Recognition of a helical surface on 7,8-dihydroneopterin aldolase by a nanobody

The surface that this nanobody covers on 7,8-dihydroneopterin aldolase from Burkholderiales is mostly helical, with contributions from nearby loops and a strand. It combines a nonpolar patch, rich in alanine, with glutamines and charged side chains, most of them acidic.

Target sequence: MPTRRIFISGLALDARIGILEHERRATQPLHIDAEFDIDIMRNVDDHDIHSVLDYRRLREAIVEECTQAHVNLIETLTEQVAARLLADFDEIRSLRLRISKPMAFSDCAAVGVEIQISR

Starting nanobody sequence: EVQLVESGGGLVQPGRSLTLSCAASGFTIDKYLMGWYRQAPGKQRELVAAILLFVTNYADSVKGRFTISRDNAKNSIYLQMNSLRPEDTALYYCALSRRRSAYLPESSVDYWGQGTQVTVSS

Predicted structure:
Amino acid sequence: MPTRRIFISGLALDARIGILEHERRATQPLHIDAEFDIDIMRNVDDHDIHSVLDYRRLREAIVEECTQAHVNLIETLTEQVAARLLADFDEIRSLRLRISKPMAFSDCAAVGVEIQISR
Amino acid sequence: EVQLVESGGGLVQPGRSLTLSCAASGFTIDKYLMGWYRQAPGKQRELVAAILLFVTNYADSVKGRFTISRDNAKNSIYLQMNSLRPEDTALYYCALSRRRSAYLPESSVDYWGQGTQVTVSS
């Protein structure tokens, strides 16, 4: 049963996330890492972009979900992004999704939440 | 033809419980954003609860008292309403959006049910 892994590494965006007063007033950077195990539905055709799952669509779904509204907990946002991806893309057999706050502490590169979901 | 049919409304005393049902036909609901709205007389329609896959959202006024759920085998969603209060009195509508976001603004609703009345009074 062949699969392909698509990955998105270090996707950076600004989001309204968190319960702290300064977090409510402004956006902060988030970094998003994701891996998608997908079913290979047909042979790759070098002349047809539709023969593969378009990672631009994956990226767009992540960005839209992260930036459309204020979310209090990064855990909540992570679940919302995962649900959106699984709803939009039937091809995903499993996903790993990590959302990180790179600016949370001066002595950490980042802190965040990671989930893994399989169908 | 897509149809949403609500049931389970009625007249109940404060502190009691009701379960609303919304049966969908003409499509499979399993990955679509669905929810419940309500409208009290003279008020704007407001979101009560929404569900997308494993993610649920609730209005602050109902958190801890109401629970939204989905049964894909029956192609239905439910709203369990516990500890009912007079201010929960409203016409309750089932809503479906073809959008697959966890956010269900009223403007994104593609299909509405006809509504079921819930009246909470002594």

None of these binders has been made or assayed, and all structures and outcomes are computed. Numbering is sequential along each chain and follows no antibody scheme. Each round alters the parent sequence, meaning the best design so far.

Round 1 makes the replacement S101K in the binder's CDR3, and the predicted effect is negative. Serine hydrogen-bonds to target E65 and Q68. Lysine could complement the glutamate's charge but may be too long here. The variant cannot be placed reliably on the target, so S101 stays.

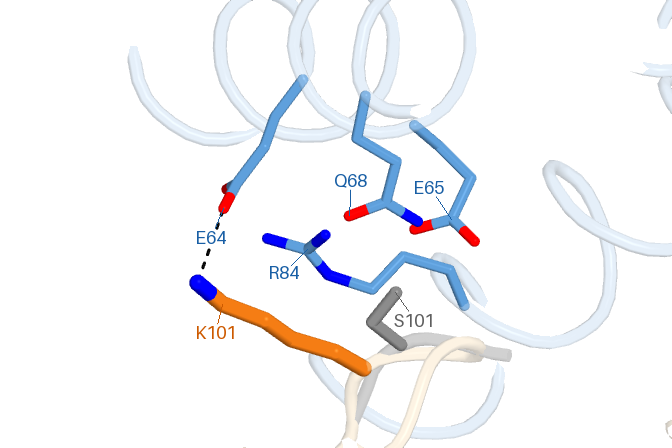
S101K beside target E64, E65, Q68 and R84, with the old side chain gray, the new one orange and target residues blue. The close-ups each come from a single predicted structure, whose polar contacts are dashed; the discussion ignores those that don't recur across predictions.

In round 2, the CDR3 replacements R100Q and Y103Q are predicted to destabilize the complex. Binder R100 forms a salt bridge with target D88, hydrogen-bonds to the A87 backbone and rests against both residues, while binder Y103 lies against target Q68. The glutamines have neither charge nor ring, and their contacts are uncertain. Either loss could matter, and both replacements are dropped.

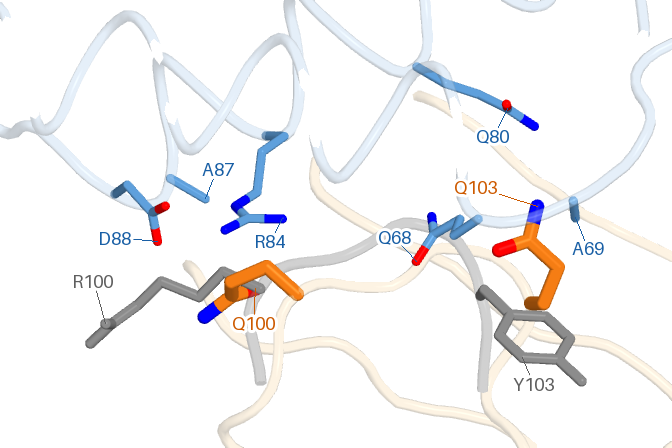
R100Q and Y103Q overlaid on the parent's pose, with target Q68, A69, Q80, R84, A87 and D88.

Round 3 combines L53F and N57R in CDR2, and the modelled interface deteriorates. Binder L53 fits against target A83, L86 and A87, whereas N57 only grazes target Q80. The larger side chains may crowd the helix, though no dependable bound arrangement emerges to show this. Neither is kept.

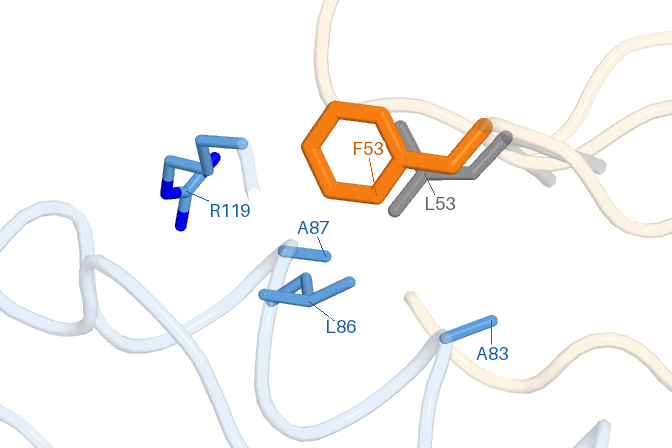
L53F with target A83, L86, A87 and R119.

Round 4 introduces K31G in CDR1, with a negative predicted effect. The lysine leans on target A87 and pairs with D90 in a target loop. Glycine has no side chain for either role, which may explain why the variant's position is poorly defined. K31 stays.

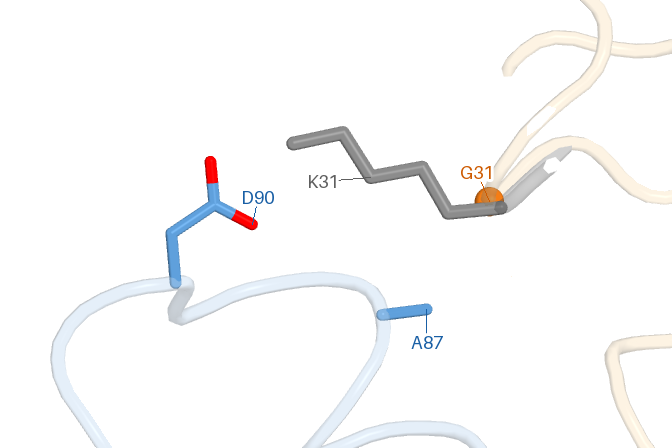
K31G overlaid on the parent's pose, with target A87 and D90.

R99H, in CDR3, is predicted to destabilize the complex in round 5. Arginine forms a salt bridge with target E64, which the shorter, mostly neutral histidine is unlikely to reproduce. The new contacts are unresolved, and R99 is retained.

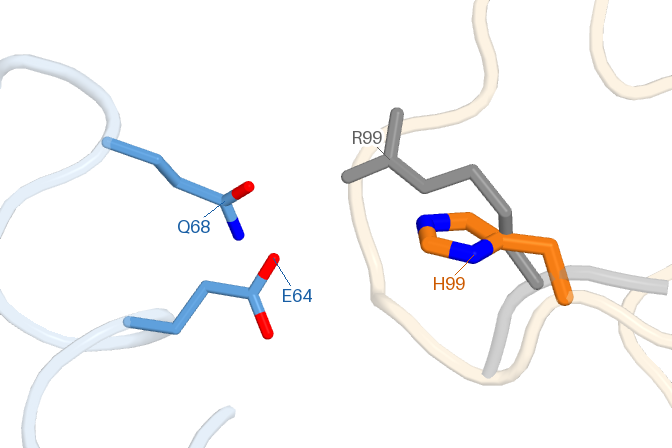
R99H with target E64 and Q68.

With K31Q and R100L in round 6, the modelled interface deteriorates. The pair removes the positive partners of target D90 and D88, a plausible reason why the variant settles into no clear position. The parent sequence stands.

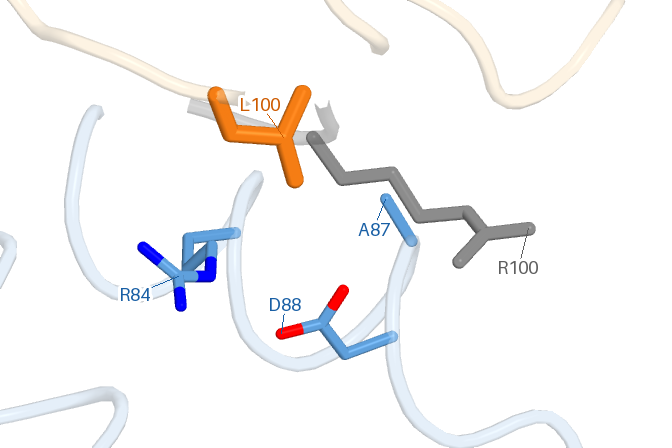
R100L overlaid on the parent's pose, with target R84, A87 and D88.

Round 7 makes N57D in CDR2, and the predicted effect is roughly neutral. Asparagine only brushes target Q80, and aspartate makes no persistent contact, so there seems little to lose. The parent sequence keeps N57.

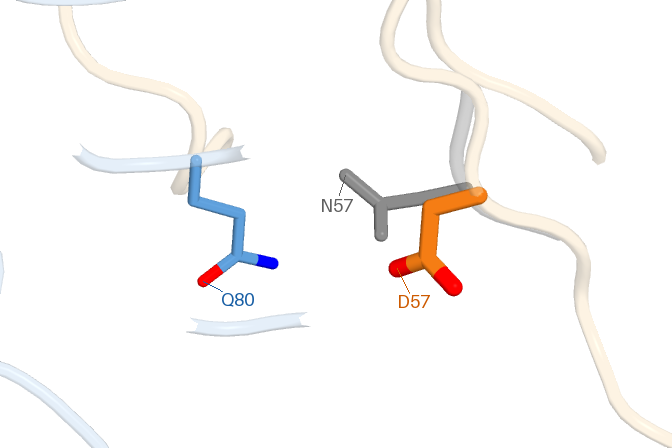
N57D with target Q80.

Round 8 pairs L52Y with V55L in CDR2, and the predicted effect is negative. Both original residues touch target A83, and the valine also meets target E79 and Q80. A small alanine lets the loop approach closely, perhaps leaving little room for added bulk. The variant has no reliable placement and is set aside.

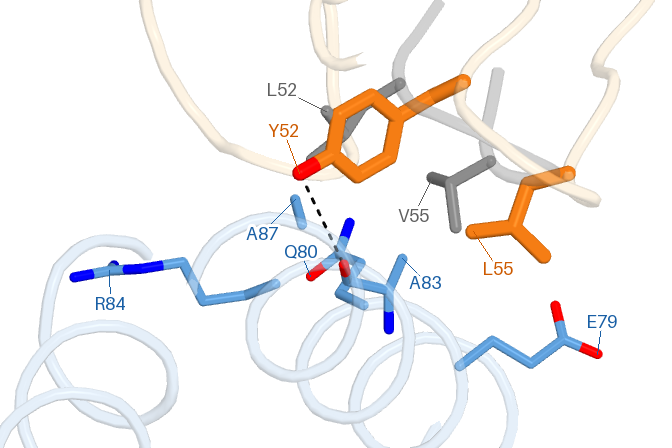
L52Y and V55L with target E79, Q80, A83, R84 and A87.

In round 9, the CDR2 replacement F54I is predicted to destabilize the complex. The phenylalanine spans target E79, A82 and A83 on the helix and I117 on the strand. Isoleucine is also hydrophobic, but its shorter, branched shape probably cannot cover the same area. Its contacts are uncertain, and F54 stays.

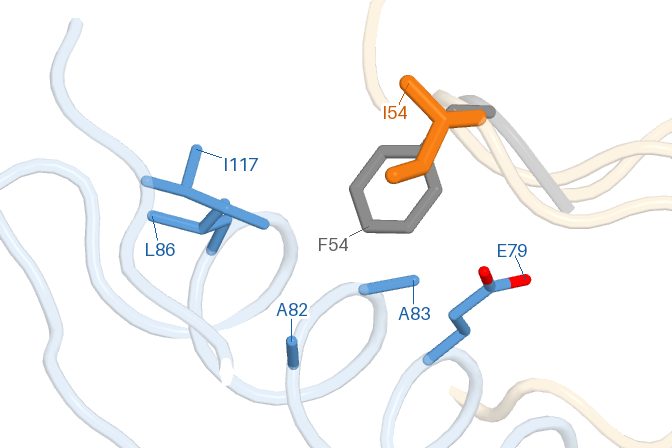
F54I with target E79, A82, A83, L86 and I117.

Round 10 makes F54G, and the modelled interface deteriorates. Glycine removes the ring that bridges helix and strand, and no convincing complex results. Taken with the isoleucine result, this suggests that the site favors a broad nonpolar side chain. F54 is retained.

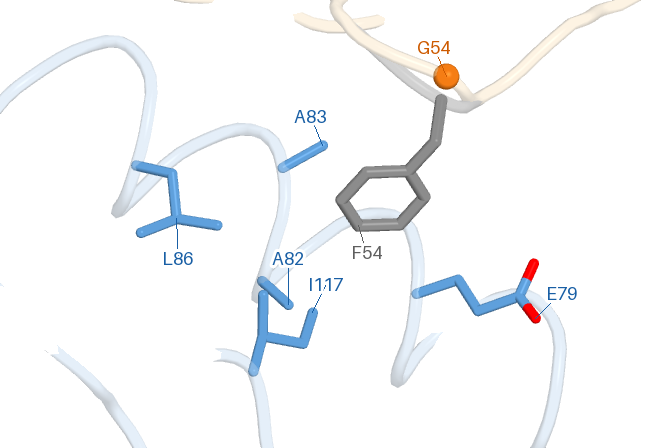
F54G overlaid on the parent's pose, with target E79, A82, A83, L86 and I117.

For R100V alone, in round 11, the predicted effect is negative. Valine's side chain can neither pair with target D88 nor hydrogen-bond to the A87 backbone, so lost polar contacts are a likely cause. The bound geometry is unclear, and the parent sequence is unchanged.

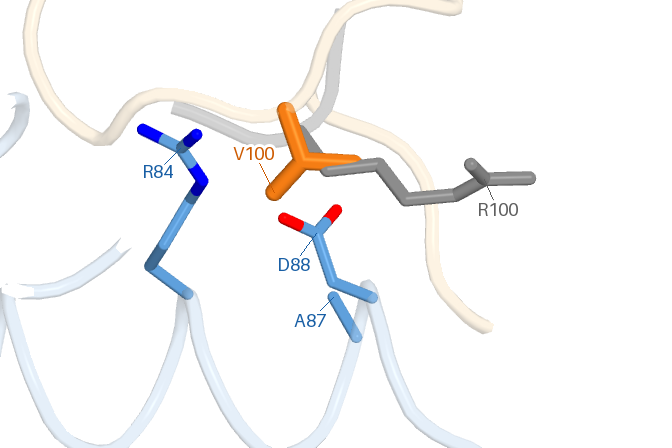
R100V with target R84, A87 and D88.

Round 12 combines R100N and A102S in CDR3, and the modelled interface improves greatly. Binder N100 gives up arginine's salt bridge and its contacts with target A87, but hydrogen-bonds to target D88 and, through its own backbone, to R84. Binder S102 preserves alanine's backbone bond to target E65 and its packing against Q80, and adds a hydroxyl bond to E65. Elsewhere, binder Y103 gains a hydrogen bond to target Q80, while L52 loses contact with target A83 and S101 loses its bond to target E65.

Position 100 evidently can do without a positive charge in this setting. Short polar groups may seat the loop better, although the gain cannot be assigned to either replacement alone. Both enter the parent sequence.

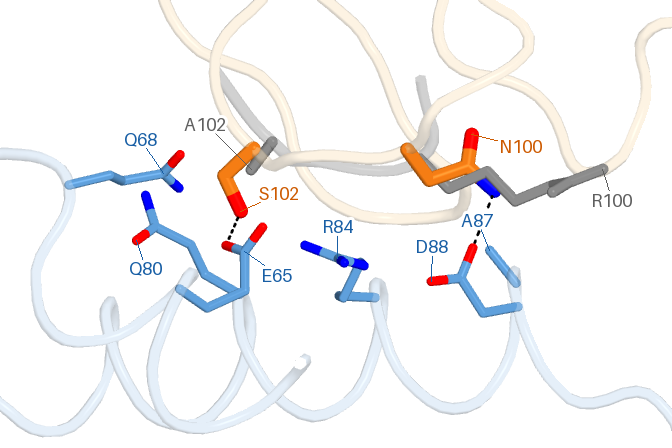
R100N and A102S with target E65, Q68, Q80, R84, A87 and D88.

In round 13, K31W and N100L are predicted to destabilize the complex severely. Tryptophan cannot supply the salt bridge to target D90, nor leucine the side-chain bond to target D88. Facing these acids with hydrophobic groups is probably costly, though the variant's actual contacts cannot be established. Both replacements are discarded.

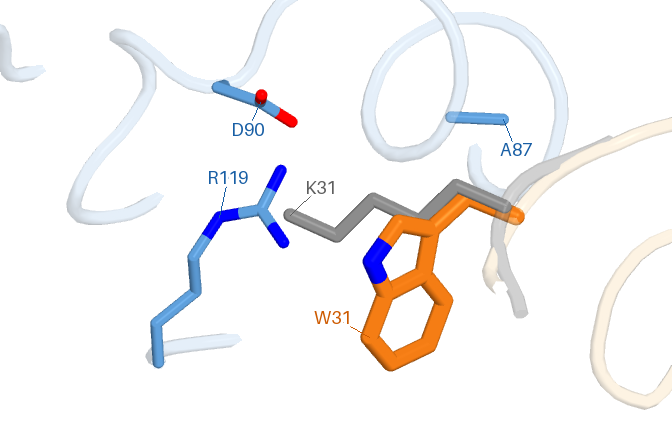
K31W overlaid on the parent's pose, with target A87, D90 and R119.

Round 14 introduces L33T in CDR1, with a positive predicted effect. Neither residue makes lasting contact with the target, and binder S101 loses its hydrogen bond to target Q68. The contacts do not explain the gain. T33 is carried forward.

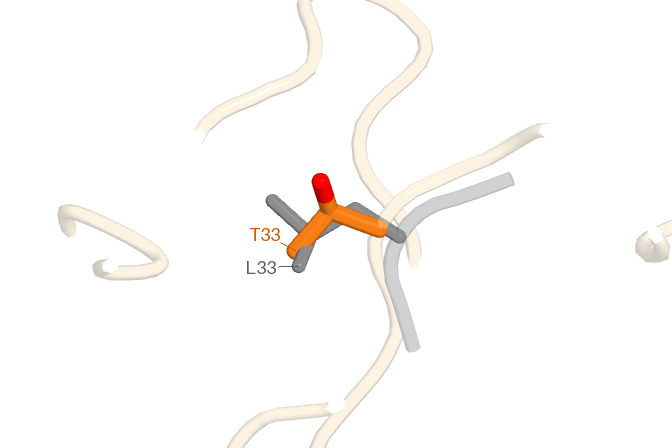
L33T, with no target residue near enough to draw.

With N100H and S102W in round 15, the modelled interface deteriorates sharply. Histidine keeps the bonds to target R84 and D88, lies against A87 and D88, and bonds to their backbones. Tryptophan hydrogen-bonds to target E65 and Q80 and touches A69, V71 and Q80, but lacks serine's backbone bond to E65.

Around them, binder L52 shifts from target R84 and A87 to A83, and binder N57 loses a hydrogen bond to target Q80. Binder R99 gains a bond to target Q68 but comes close to the similarly charged target R84. The bulky rings may displace the loops, at a cost that their added contacts do not repay. N100 and S102 stay.

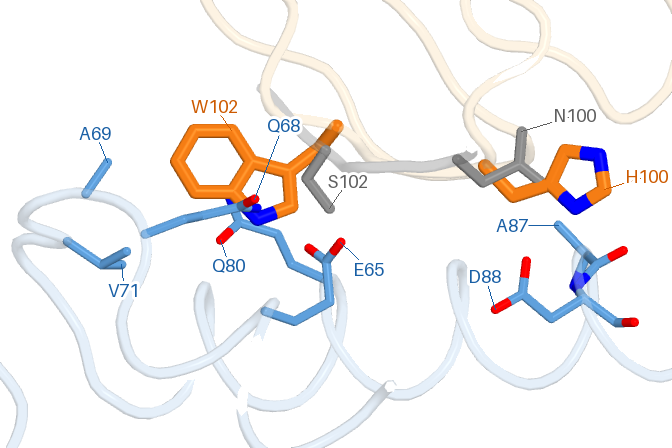
N100H and S102W with target E65, Q68, A69, V71, Q80, A87 and D88.

S108N, in CDR3, is predicted to stabilize the complex in round 16. Neither serine nor asparagine engages the target consistently, so the contacts offer no reason for the effect. N108 joins the parent sequence.

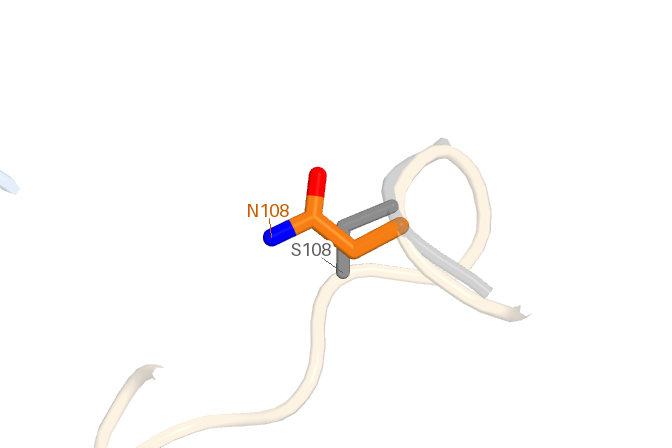
S108N, with no target residue near enough to draw.

Round 17 pairs K31H with V55R, and the predicted effect is strongly negative. Histidine is a poor substitute for lysine in the salt bridge to target D90. Valine sits against target E79 and A83, where arginine might complement the acid but is probably too large. The variant cannot be positioned with confidence, and neither replacement is kept.

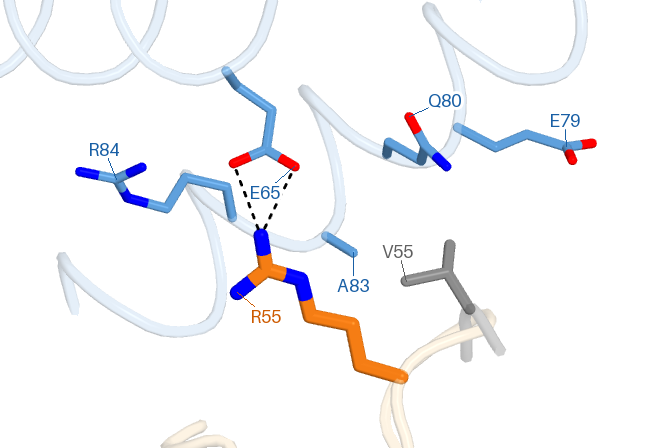
V55R with target E65, E79, Q80, A83 and R84.

The best design overall is the parent sequence from round 16, carrying L33T, R100N, A102S and S108N. Its modelled interface is well defined and greatly improved over the start.

Final nanobody sequence: EVQLVESGGGLVQPGRSLTLSCAASGFTIDKYTMGWYRQAPGKQRELVAAILLFVTNYADSVKGRFTISRDNAKNSIYLQMNSLRPEDTALYYCALSRRNSSYLPESNVDYWGQGTQVTVSS

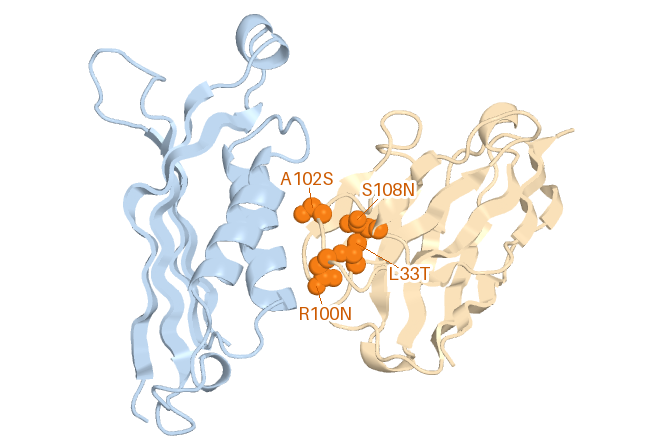
The final complex, with the target pale blue, the binder pale orange and side chains that differ from the start as orange spheres.

On this target, the predictions favor a close-fitting hydrophobic CDR2. Binder L52, L53 and V55 cover the helix around target A83 and A87, and the ring of F54 reaches from that helix to target I117. Around this patch they favor specific polar partners: lysine at binder position 31 for target D90, asparagine at 100 for R84 and D88 together with serine at 102 for E65, and tyrosine at 103 for Q68, A69 and Q80. Binder N57 also bonds to target Q80, while T33 and N108 help without steady contact.

The predictions disfavor shrinking F54, removing the charge at binder position 31 or 99, and placing lysine at 101 or an aliphatic side chain at 100. Added bulk at 52, 53, 55 and 102 also appears unfavorable, although that evidence comes only from paired replacements.